Mutating a minibinder against an SRPBCC domain-containing protein

The target was the SRPBCC domain-containing protein from Klugiella sp. YN-L-19.

Target sequence: MTVTAFDKDVDSLTLTFVVELPIGMERAWQFWADPRTLERWWGPPSWPATVTQHDFVPGGSTRYFMTGPDGDTSHGWWTITELEPPRLLAFEDGFSDVDGTPIAEMPTTRARVTFEPLEAGTRMTIASTCASREQFDQLIHMGVEEGMTQALSQLDALIDEEVAREE

Starting binder: SSILAALAGAFQNGRFPFVALSIVYRKSKGMSPEEREKFFEEARELFEKFGKEFEEMLEKIVEKVEKQ

Predicted complex (target, then binder):
Amino acid sequence: MTVTAFDKDVDSLTLTFVVELPIGMERAWQFWADPRTLERWWGPPSWPATVTQHDFVPGGSTRYFMTGPDGDTSHGWWTITELEPPRLLAFEDGFSDVDGTPIAEMPTTRARVTFEPLEAGTRMTIASTCASREQFDQLIHMGVEEGMTQALSQLDALIDEEVAREE
Amino acid sequence: SSILAALAGAFQNGRFPFVALSIVYRKSKGMSPEEREKFFEEARELFEKFGKEFEEMLEKIVEKVEKQ
């Protein structure tokens, strides 16, 4: 995979990653649709994710947690807001308590993921819209570009498996 | 402080304060009032490095936990 662009749009409070994948759209779609695949990349390498619920339908819920090196956990949730397989996924995400209850004091983001065919692969675009200018500035200052790039780099092992399987 | 070390290792120099906030929330709920006060003091010291906006978010978490 190659991250070809990172765009910061202050007017819409949107951070956008453009990614080129050397696989077809149906395979790229499974990086998000299959919970056993999603958990292999949706957390940073040192905080691996475990997806415990993934109702991958409009209005469906996702629940997951990330486990740190000392066994501490950080819990997250999605609500799927739009789904047009294999070209469009939209969801809201946030942090939760252990039981999946949202932590109201923490902000959420709205993600929109689109897939377009290329001559030799797929362009995957991940647009994350913040709830406030403060959150937008915080994510940029905390290094969201580096953090998201690290997460996306974990797709390379998944891509290698897909390429080997198609041979 | 052990939480601080784990976060620093996870996100290269502690650069993911949202995870830190969620950890502070979850762990403080299981503490006695005396343990919480010491824990929150340590968390405030860490969050000075993250900036004012995160300090304000931490205080909202502290207020929520103390009302429970």

Every structure and binding effect described here is a computational prediction, not a measurement.

In simulations of the complex, the binder mutant A10P+I23R bound less favorably than the starting design, which remained the current lead. A10, in helix 1, had grazed target S46, and I23, in helix 2, had rested against target W47. The mutant could not be placed reliably. Proline may have disturbed the helix, or the long, charged arginine may have fitted poorly beside the tryptophan.

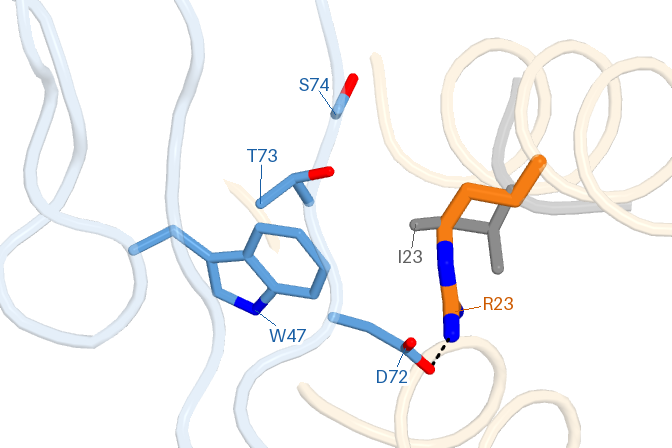
I23R near target W47, D72, T73 and S74, with the old side chain in gray, the new one in orange and target residues in blue. Here and below, any dashes link polar atoms that lie close in one sampled model; a bond that most other predictions lack is treated as absent in the text.

Predicted binding after F18L+E53P remained comparable, and the current lead was kept. In a shifted pose, leucine 18 held the phenylalanine's contacts with target F95 and P107 and exchanged L139 for M106. In helix 4, proline 53 lay against target Q138, where the glutamate had sat near the like-charged E134. An aromatic ring at 18 appeared dispensable.

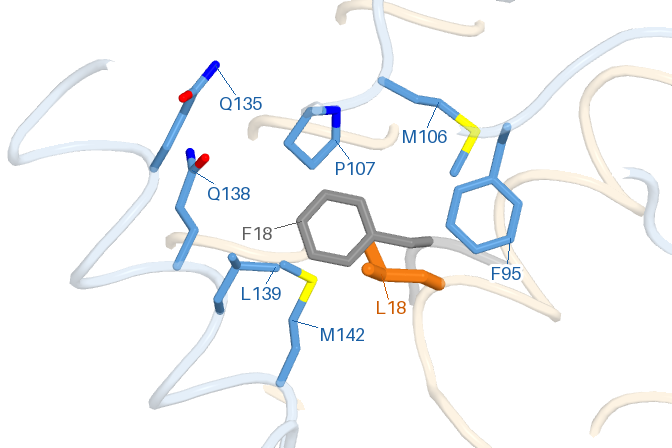
F18L among target F95, M106, P107 and L139.

As for L21R+E56R, the binder ended up with much worse predicted binding. L21 had leaned on target M106, while E56 had no consistent partner. No dependable pose emerged, but placing a charge against the nonpolar methionine seemed the likelier problem.

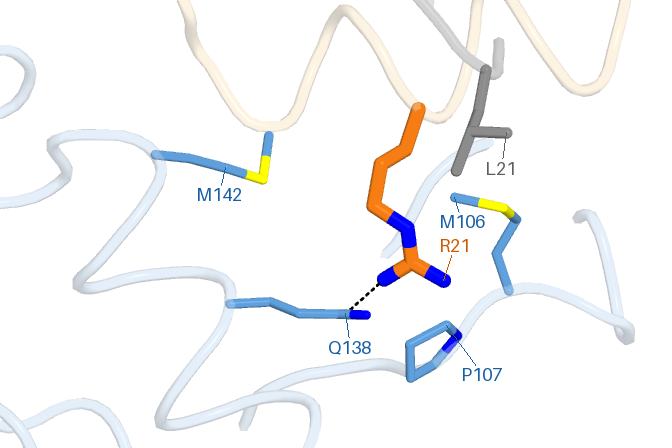
L21R with target M106, P107, Q138 and M142.

The modelled A10W+S22M mutant bound far less favorably than the current lead, and its position on the target was uncertain. S22 had hydrogen-bonded to target S74 while fitting against F95 and M106. Methionine removed that hydroxyl and added bulk, though the large tryptophan replacing alanine 10 could also have interfered.

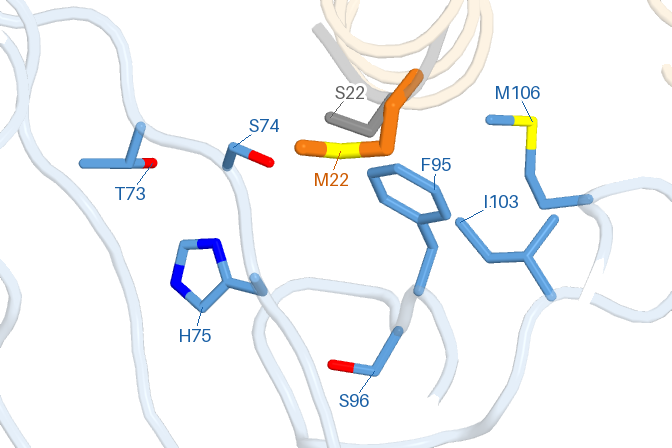
S22M with target S74, F95 and M106.

After I23G+I61Y, computed binding deteriorated sharply, with no trustworthy pose. Glycine removed the side chain that had met target W47 and probably loosened helix 2. Tyrosine put a large ring in helix 4, where I61 had only brushed target I103, E105 and M106. Either could have been responsible.

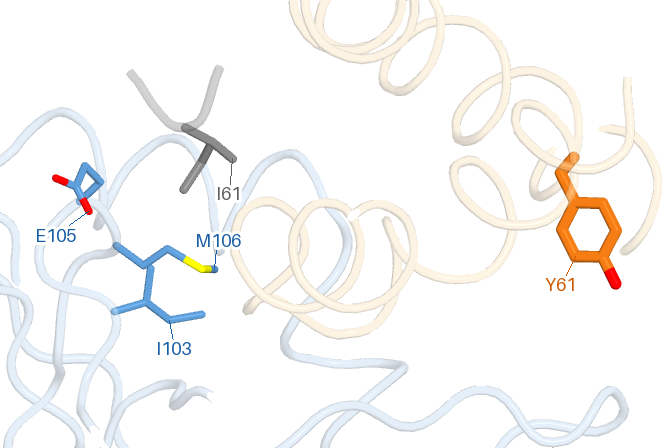
I61Y beside target I103, E105 and M106, with the mutant laid onto the earlier design's pose.

With I23H+K64R, the binder was predicted to bind much worse, and again could not be docked with confidence. K64 had formed a salt bridge with target E105, which arginine could in principle preserve. Suspicion therefore fell more on the polar histidine ring replacing isoleucine against target W47.

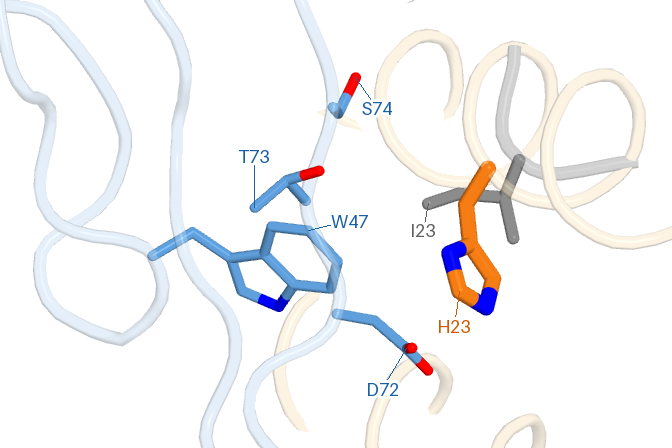
I23H near target W47, D72 and S74.

In simulations, F54G+E56Q bound about as favorably as the current lead and was not adopted. F54 had lain against target Q138, whereas glycine only skimmed M142, and Q56 lightly touched target E134. The pose shifted, bringing binder M57 onto target Q138 and M142 and binder E53 onto H141. These contacts may have offset the missing ring and a lost salt bridge from binder R26 to target D72.

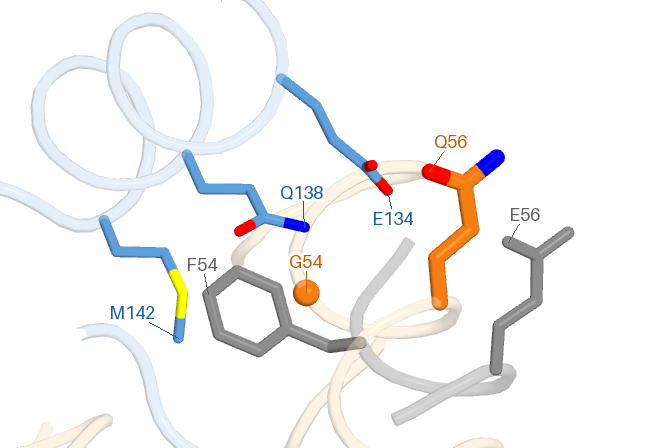
F54G+E56Q with target E134, Q138 and M142.

Predicted binding after L21A+K27L deteriorated. Alanine shortened the side chain that had reached target M106, and leucine removed the charge that had paired K27 with target D72. The pose was unreliable, so the two likely losses in helix 2 could not be weighed against each other.

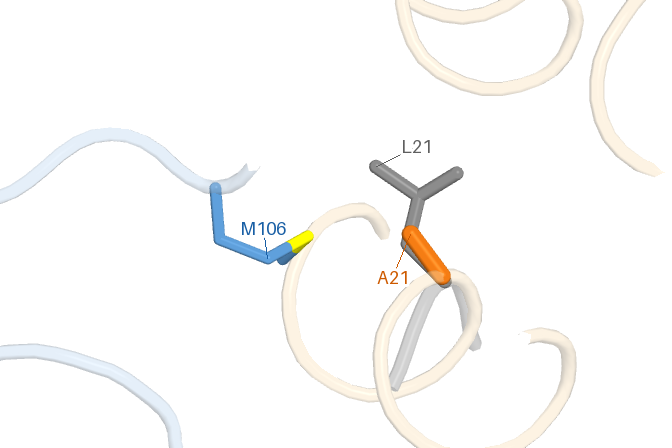
L21A beside target M106.

As for A6Q+R26H, the binder ended up with far better predicted binding, and this mutant became the current lead. R26 had made a salt bridge to target D72, hydrogen-bonded to the T73 backbone and touched V98. Histidine instead settled against target H75 and D97 and hydrogen-bonded to the S96 backbone. Q6 just reached target P69 and D70, where alanine had no regular contact. Binder F16 also gained target M142, and binder E53 a backbone hydrogen bond to E134. The compact ring's fit was a plausible source of the gain, although it was not tested alone.

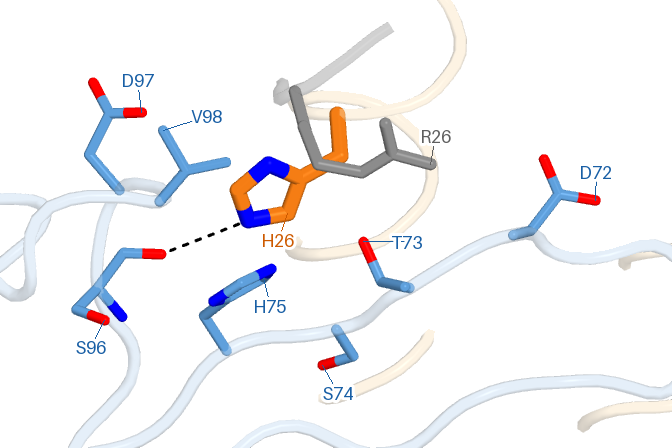
R26H among target D72, T73, H75, S96, D97 and V98.

The Y25N+M57I mutant bound far less favorably than the current lead in simulations. Asparagine 25 kept the tyrosine's hydrogen bond to target D97 and its contact with I103, but no longer packed against D97. Position 57 moved from target P107 to E105. Nearby, binder H26 lost target H75 and its bond to the S96 backbone, suggesting that the tyrosine ring had helped seat this part of helix 2.

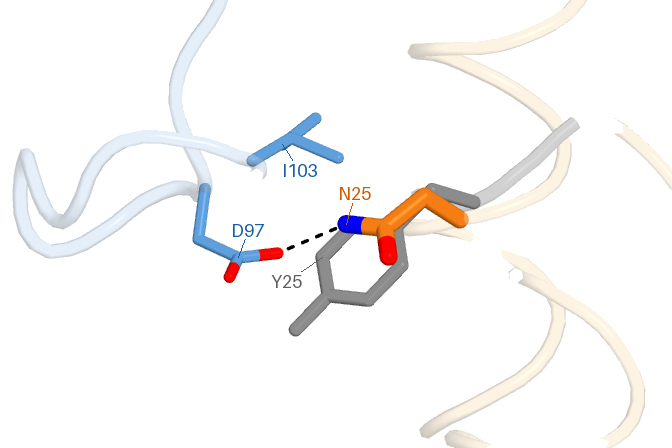
Y25N with target D97 and I103.

Computed binding after F18D+I23V improved, and both mutations were carried forward. Aspartate 18 stayed against target F95 and P107 and hydrogen-bonded to Q135, which the phenylalanine had only touched. Valine 23 kept target W47 and gave up S74, and binder Q6 gained a hydrogen bond to W47. Position 18 seemed to accept a polar group with a partner in reach, while valine preserved the branched, nonpolar character of 23.

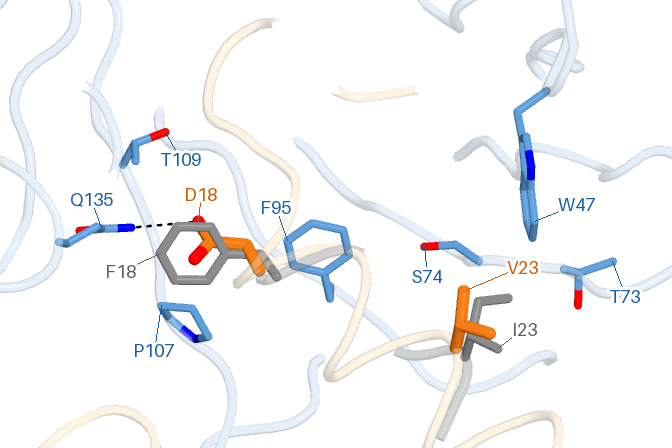
F18D+I23V with target W47, S74, F95, P107 and Q135.

With R15F+M57R, the binder was predicted to bind worse than the current lead. R15, in the loop between helices 1 and 2, had formed a salt bridge with target D93, and phenylalanine found no lasting partner. Arginine 57 kept the methionine's contact with target P107 and added a hydrogen bond to the E105 backbone. The lost salt bridge was the more apparent cost.

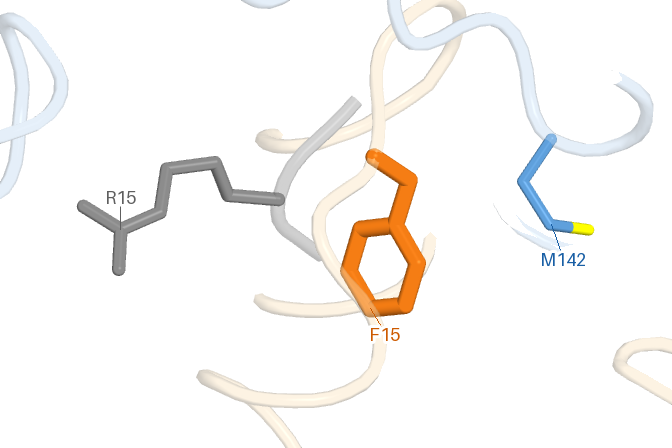
R15F with target M142, the old binder laid onto the new pose.

In the modelled complex, Q6N+E53R bound less favorably than the current lead. The shorter asparagine stayed on target P69 but hydrogen-bonded to D70 instead of W47. Arginine 53 turned a like-charge approach to target E134 into a salt bridge, yet lost the glutamate's hydrogen bonds to S132 and E134. Binder D18 also lost its bond to target Q135. The better charge match apparently did not cover these losses.

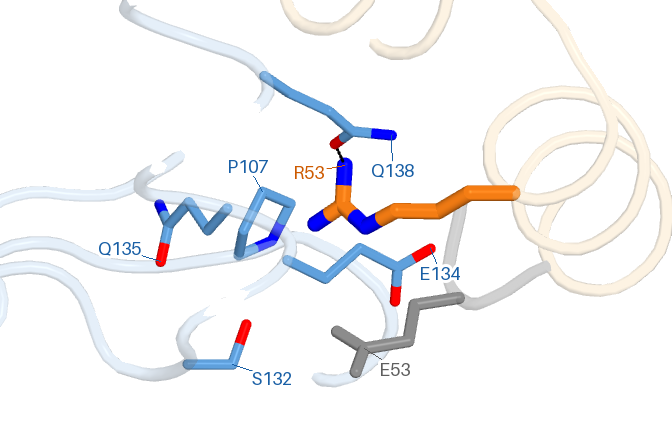
E53R with target S132, E134, Q135 and Q138.

After A10L+M57R, predicted binding improved, making this the current lead. Leucine 10 rested on target W47, which alanine had only grazed, and arginine 57 hydrogen-bonded to target Q138, where methionine had contacted P107. The pose shifted: binder I3, Q6 and L7 left target W47, Q6 bonded to D70, F11 reached M142, and R15 bonded to the W42 backbone. Since M57R had also appeared in a poorer mutant, its value may have depended on the accompanying mutation and the pose.

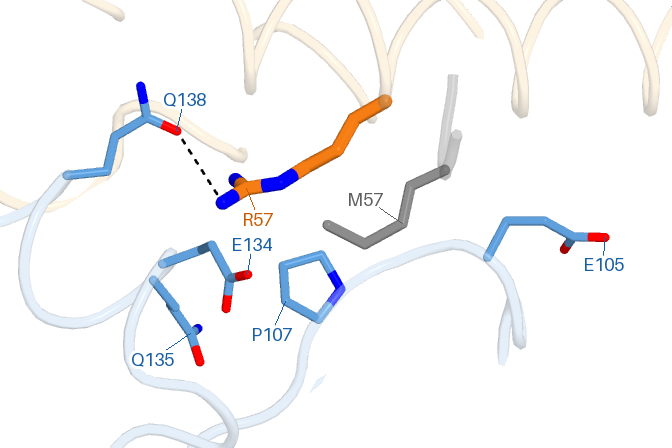
M57R with target E105, P107 and Q138.

As for R15F+E53F, the binder ended up with worse predicted binding. R15 had lain along target W42, G147, M148 and A151. Phenylalanine touched V144, G147 and M148 but could not make the arginine's bond to the W42 backbone, and neighboring binder F16 lost target W42 and M66. F53 spread over target P107, E134, Q135 and Q138, where glutamate had hardly reached Q138. Both R15F mutants had lost a polar link, suggesting that the loop benefited from one.

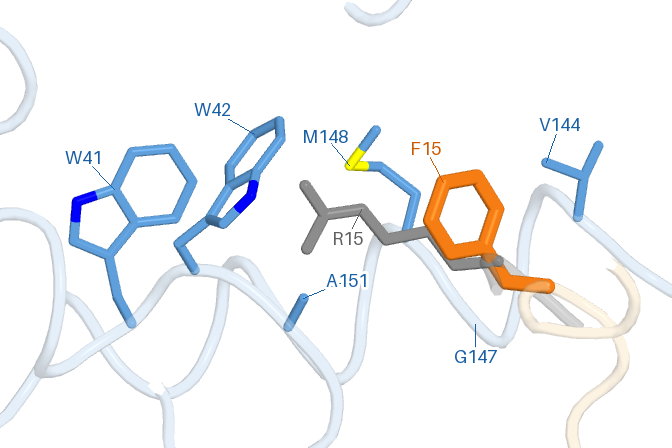
R15F with target W42, V144, G147, M148 and A151.

In simulations, V23R+F54S bound far less favorably than the current lead. Arginine 23 traded the valine's contact with target W47 for a salt bridge to D72. Serine 54 hydrogen-bonded to target E134 and Q138, where phenylalanine had covered Q138 and M142. The pose shifted, and binder F11 and R15 lost their links to target M142 and the W42 backbone. The new polar bonds seemed poor substitutes, though the earlier tolerance of F54G pointed more toward position 23.

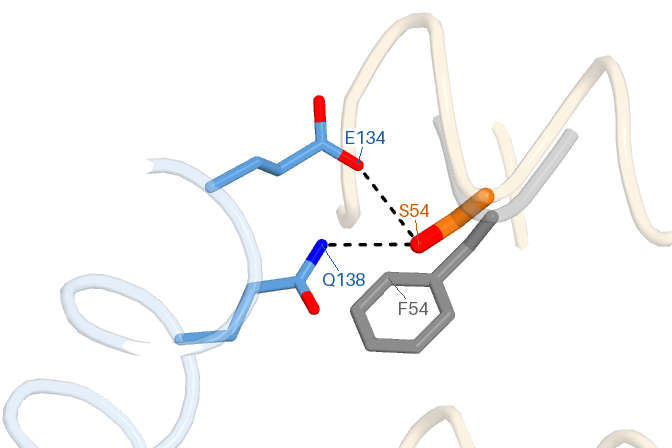
F54S with target E134 and Q138, the old binder laid onto the new pose.

Predicted binding after S22V+V23M deteriorated greatly, leaving no credible pose. Valine could not reproduce the hydrogen bond from S22 to target S74, and methionine put a longer, flexible chain where V23 had met target W47. Both replacements of S22 had now fared badly, though each came with another mutation.

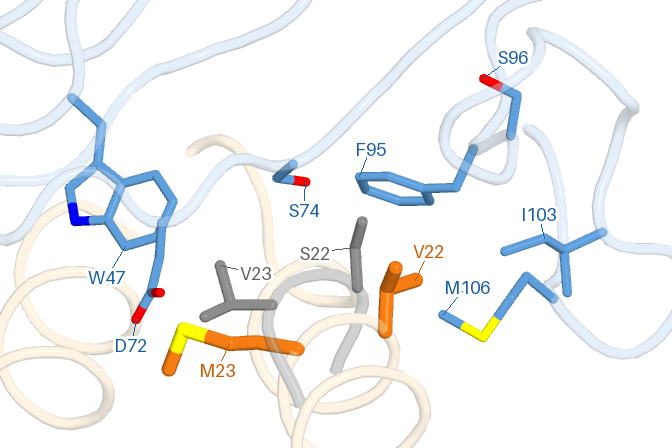
S22V+V23M with target W47, S74, F95 and M106.

With F50L+K60W, the binder was expected to bind much worse. F50, in helix 3, had touched target M142, and leucine no longer did so consistently. Tryptophan 60 lay against target E105 as lysine had, but without a complementary charge. Binder R15 also lost target W42 and A151, so the smaller residue at 50 may have unsettled the loop indirectly.

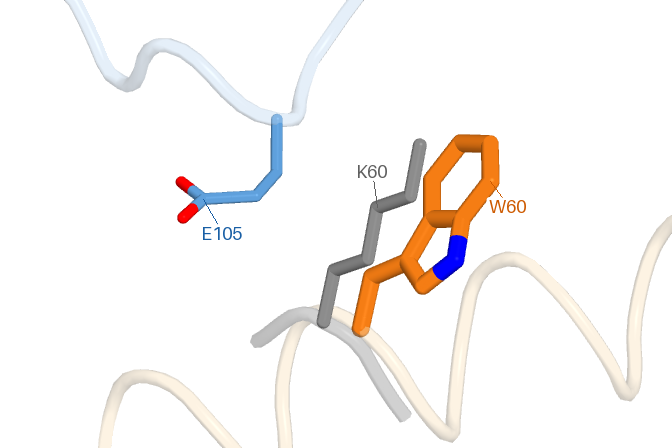
K60W beside target E105.

The modelled S2I+K29R mutant bound far less favorably than the current lead and had no well-defined pose. S2 had hydrogen-bonded to target D70, which an isoleucine side chain cannot do. K29 had formed a salt bridge with target D97, and arginine kept the charge but changed its shape. The old contacts did not readily explain so large a drop.

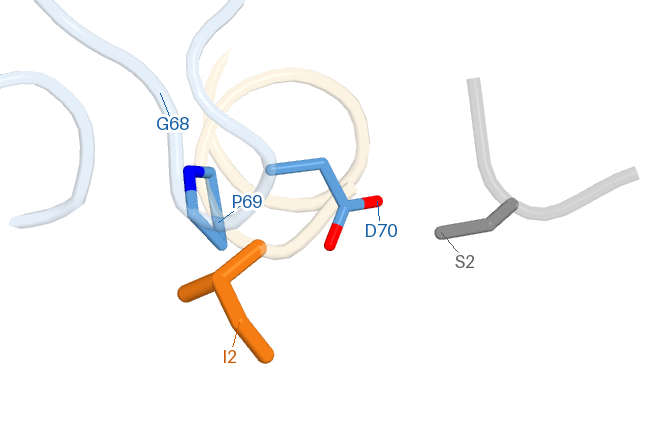
S2I near target G68, P69 and D70, with the mutant laid onto the earlier design's pose.

The best design overall carried A6Q+A10L+F18D+I23V+R26H+M57R. It was predicted to bind far better than the starting design, with a confidently modelled interface.

Final binder: SSILAQLAGLFQNGRFPDVALSVVYHKSKGMSPEEREKFFEEARELFEKFGKEFEERLEKIVEKVEKQ

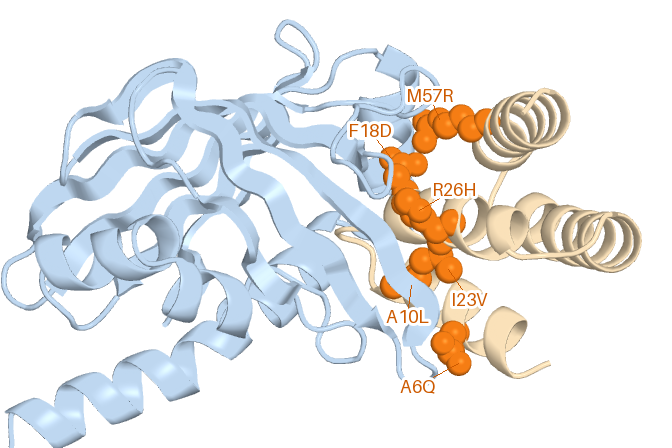
The final complex, with the target in pale blue, the binder in pale orange and side chains that differ from the start as orange spheres.

Mutations came in pairs, so preferences at single positions remained inferences. The predictions favored a closely fitted helix 2: a small hydroxyl at binder 22 for target S74, a small branched hydrophobe at 23 for W47, and leucine at 21 for M106. They also favored tyrosine at 25 against target D97 and I103, histidine at 26 for H75 and the S96 backbone, and lysines at 27 and 29 for D72 and D97. Position 18, against target F95 and P107, was more permissive, and its aspartate lacked the Q135 hydrogen bond in the final model.

Around that helix, the favored design used polar residues at binder 2 and 6 for target D70, leucine at 10 for W47, and arginine at 15 for the W42 backbone, with F16 alongside. Binder F11, F50 and F54 met target M142, R57 bonded to Q138, and K60 and K64 faced E105. The predictions argued against replacing S22, putting glycine or long or polar side chains at 23, shrinking or charging 21, and exchanging R15 for phenylalanine. A new salt bridge did not make a better predicted binder when existing packing and hydrogen bonds were lost along with it.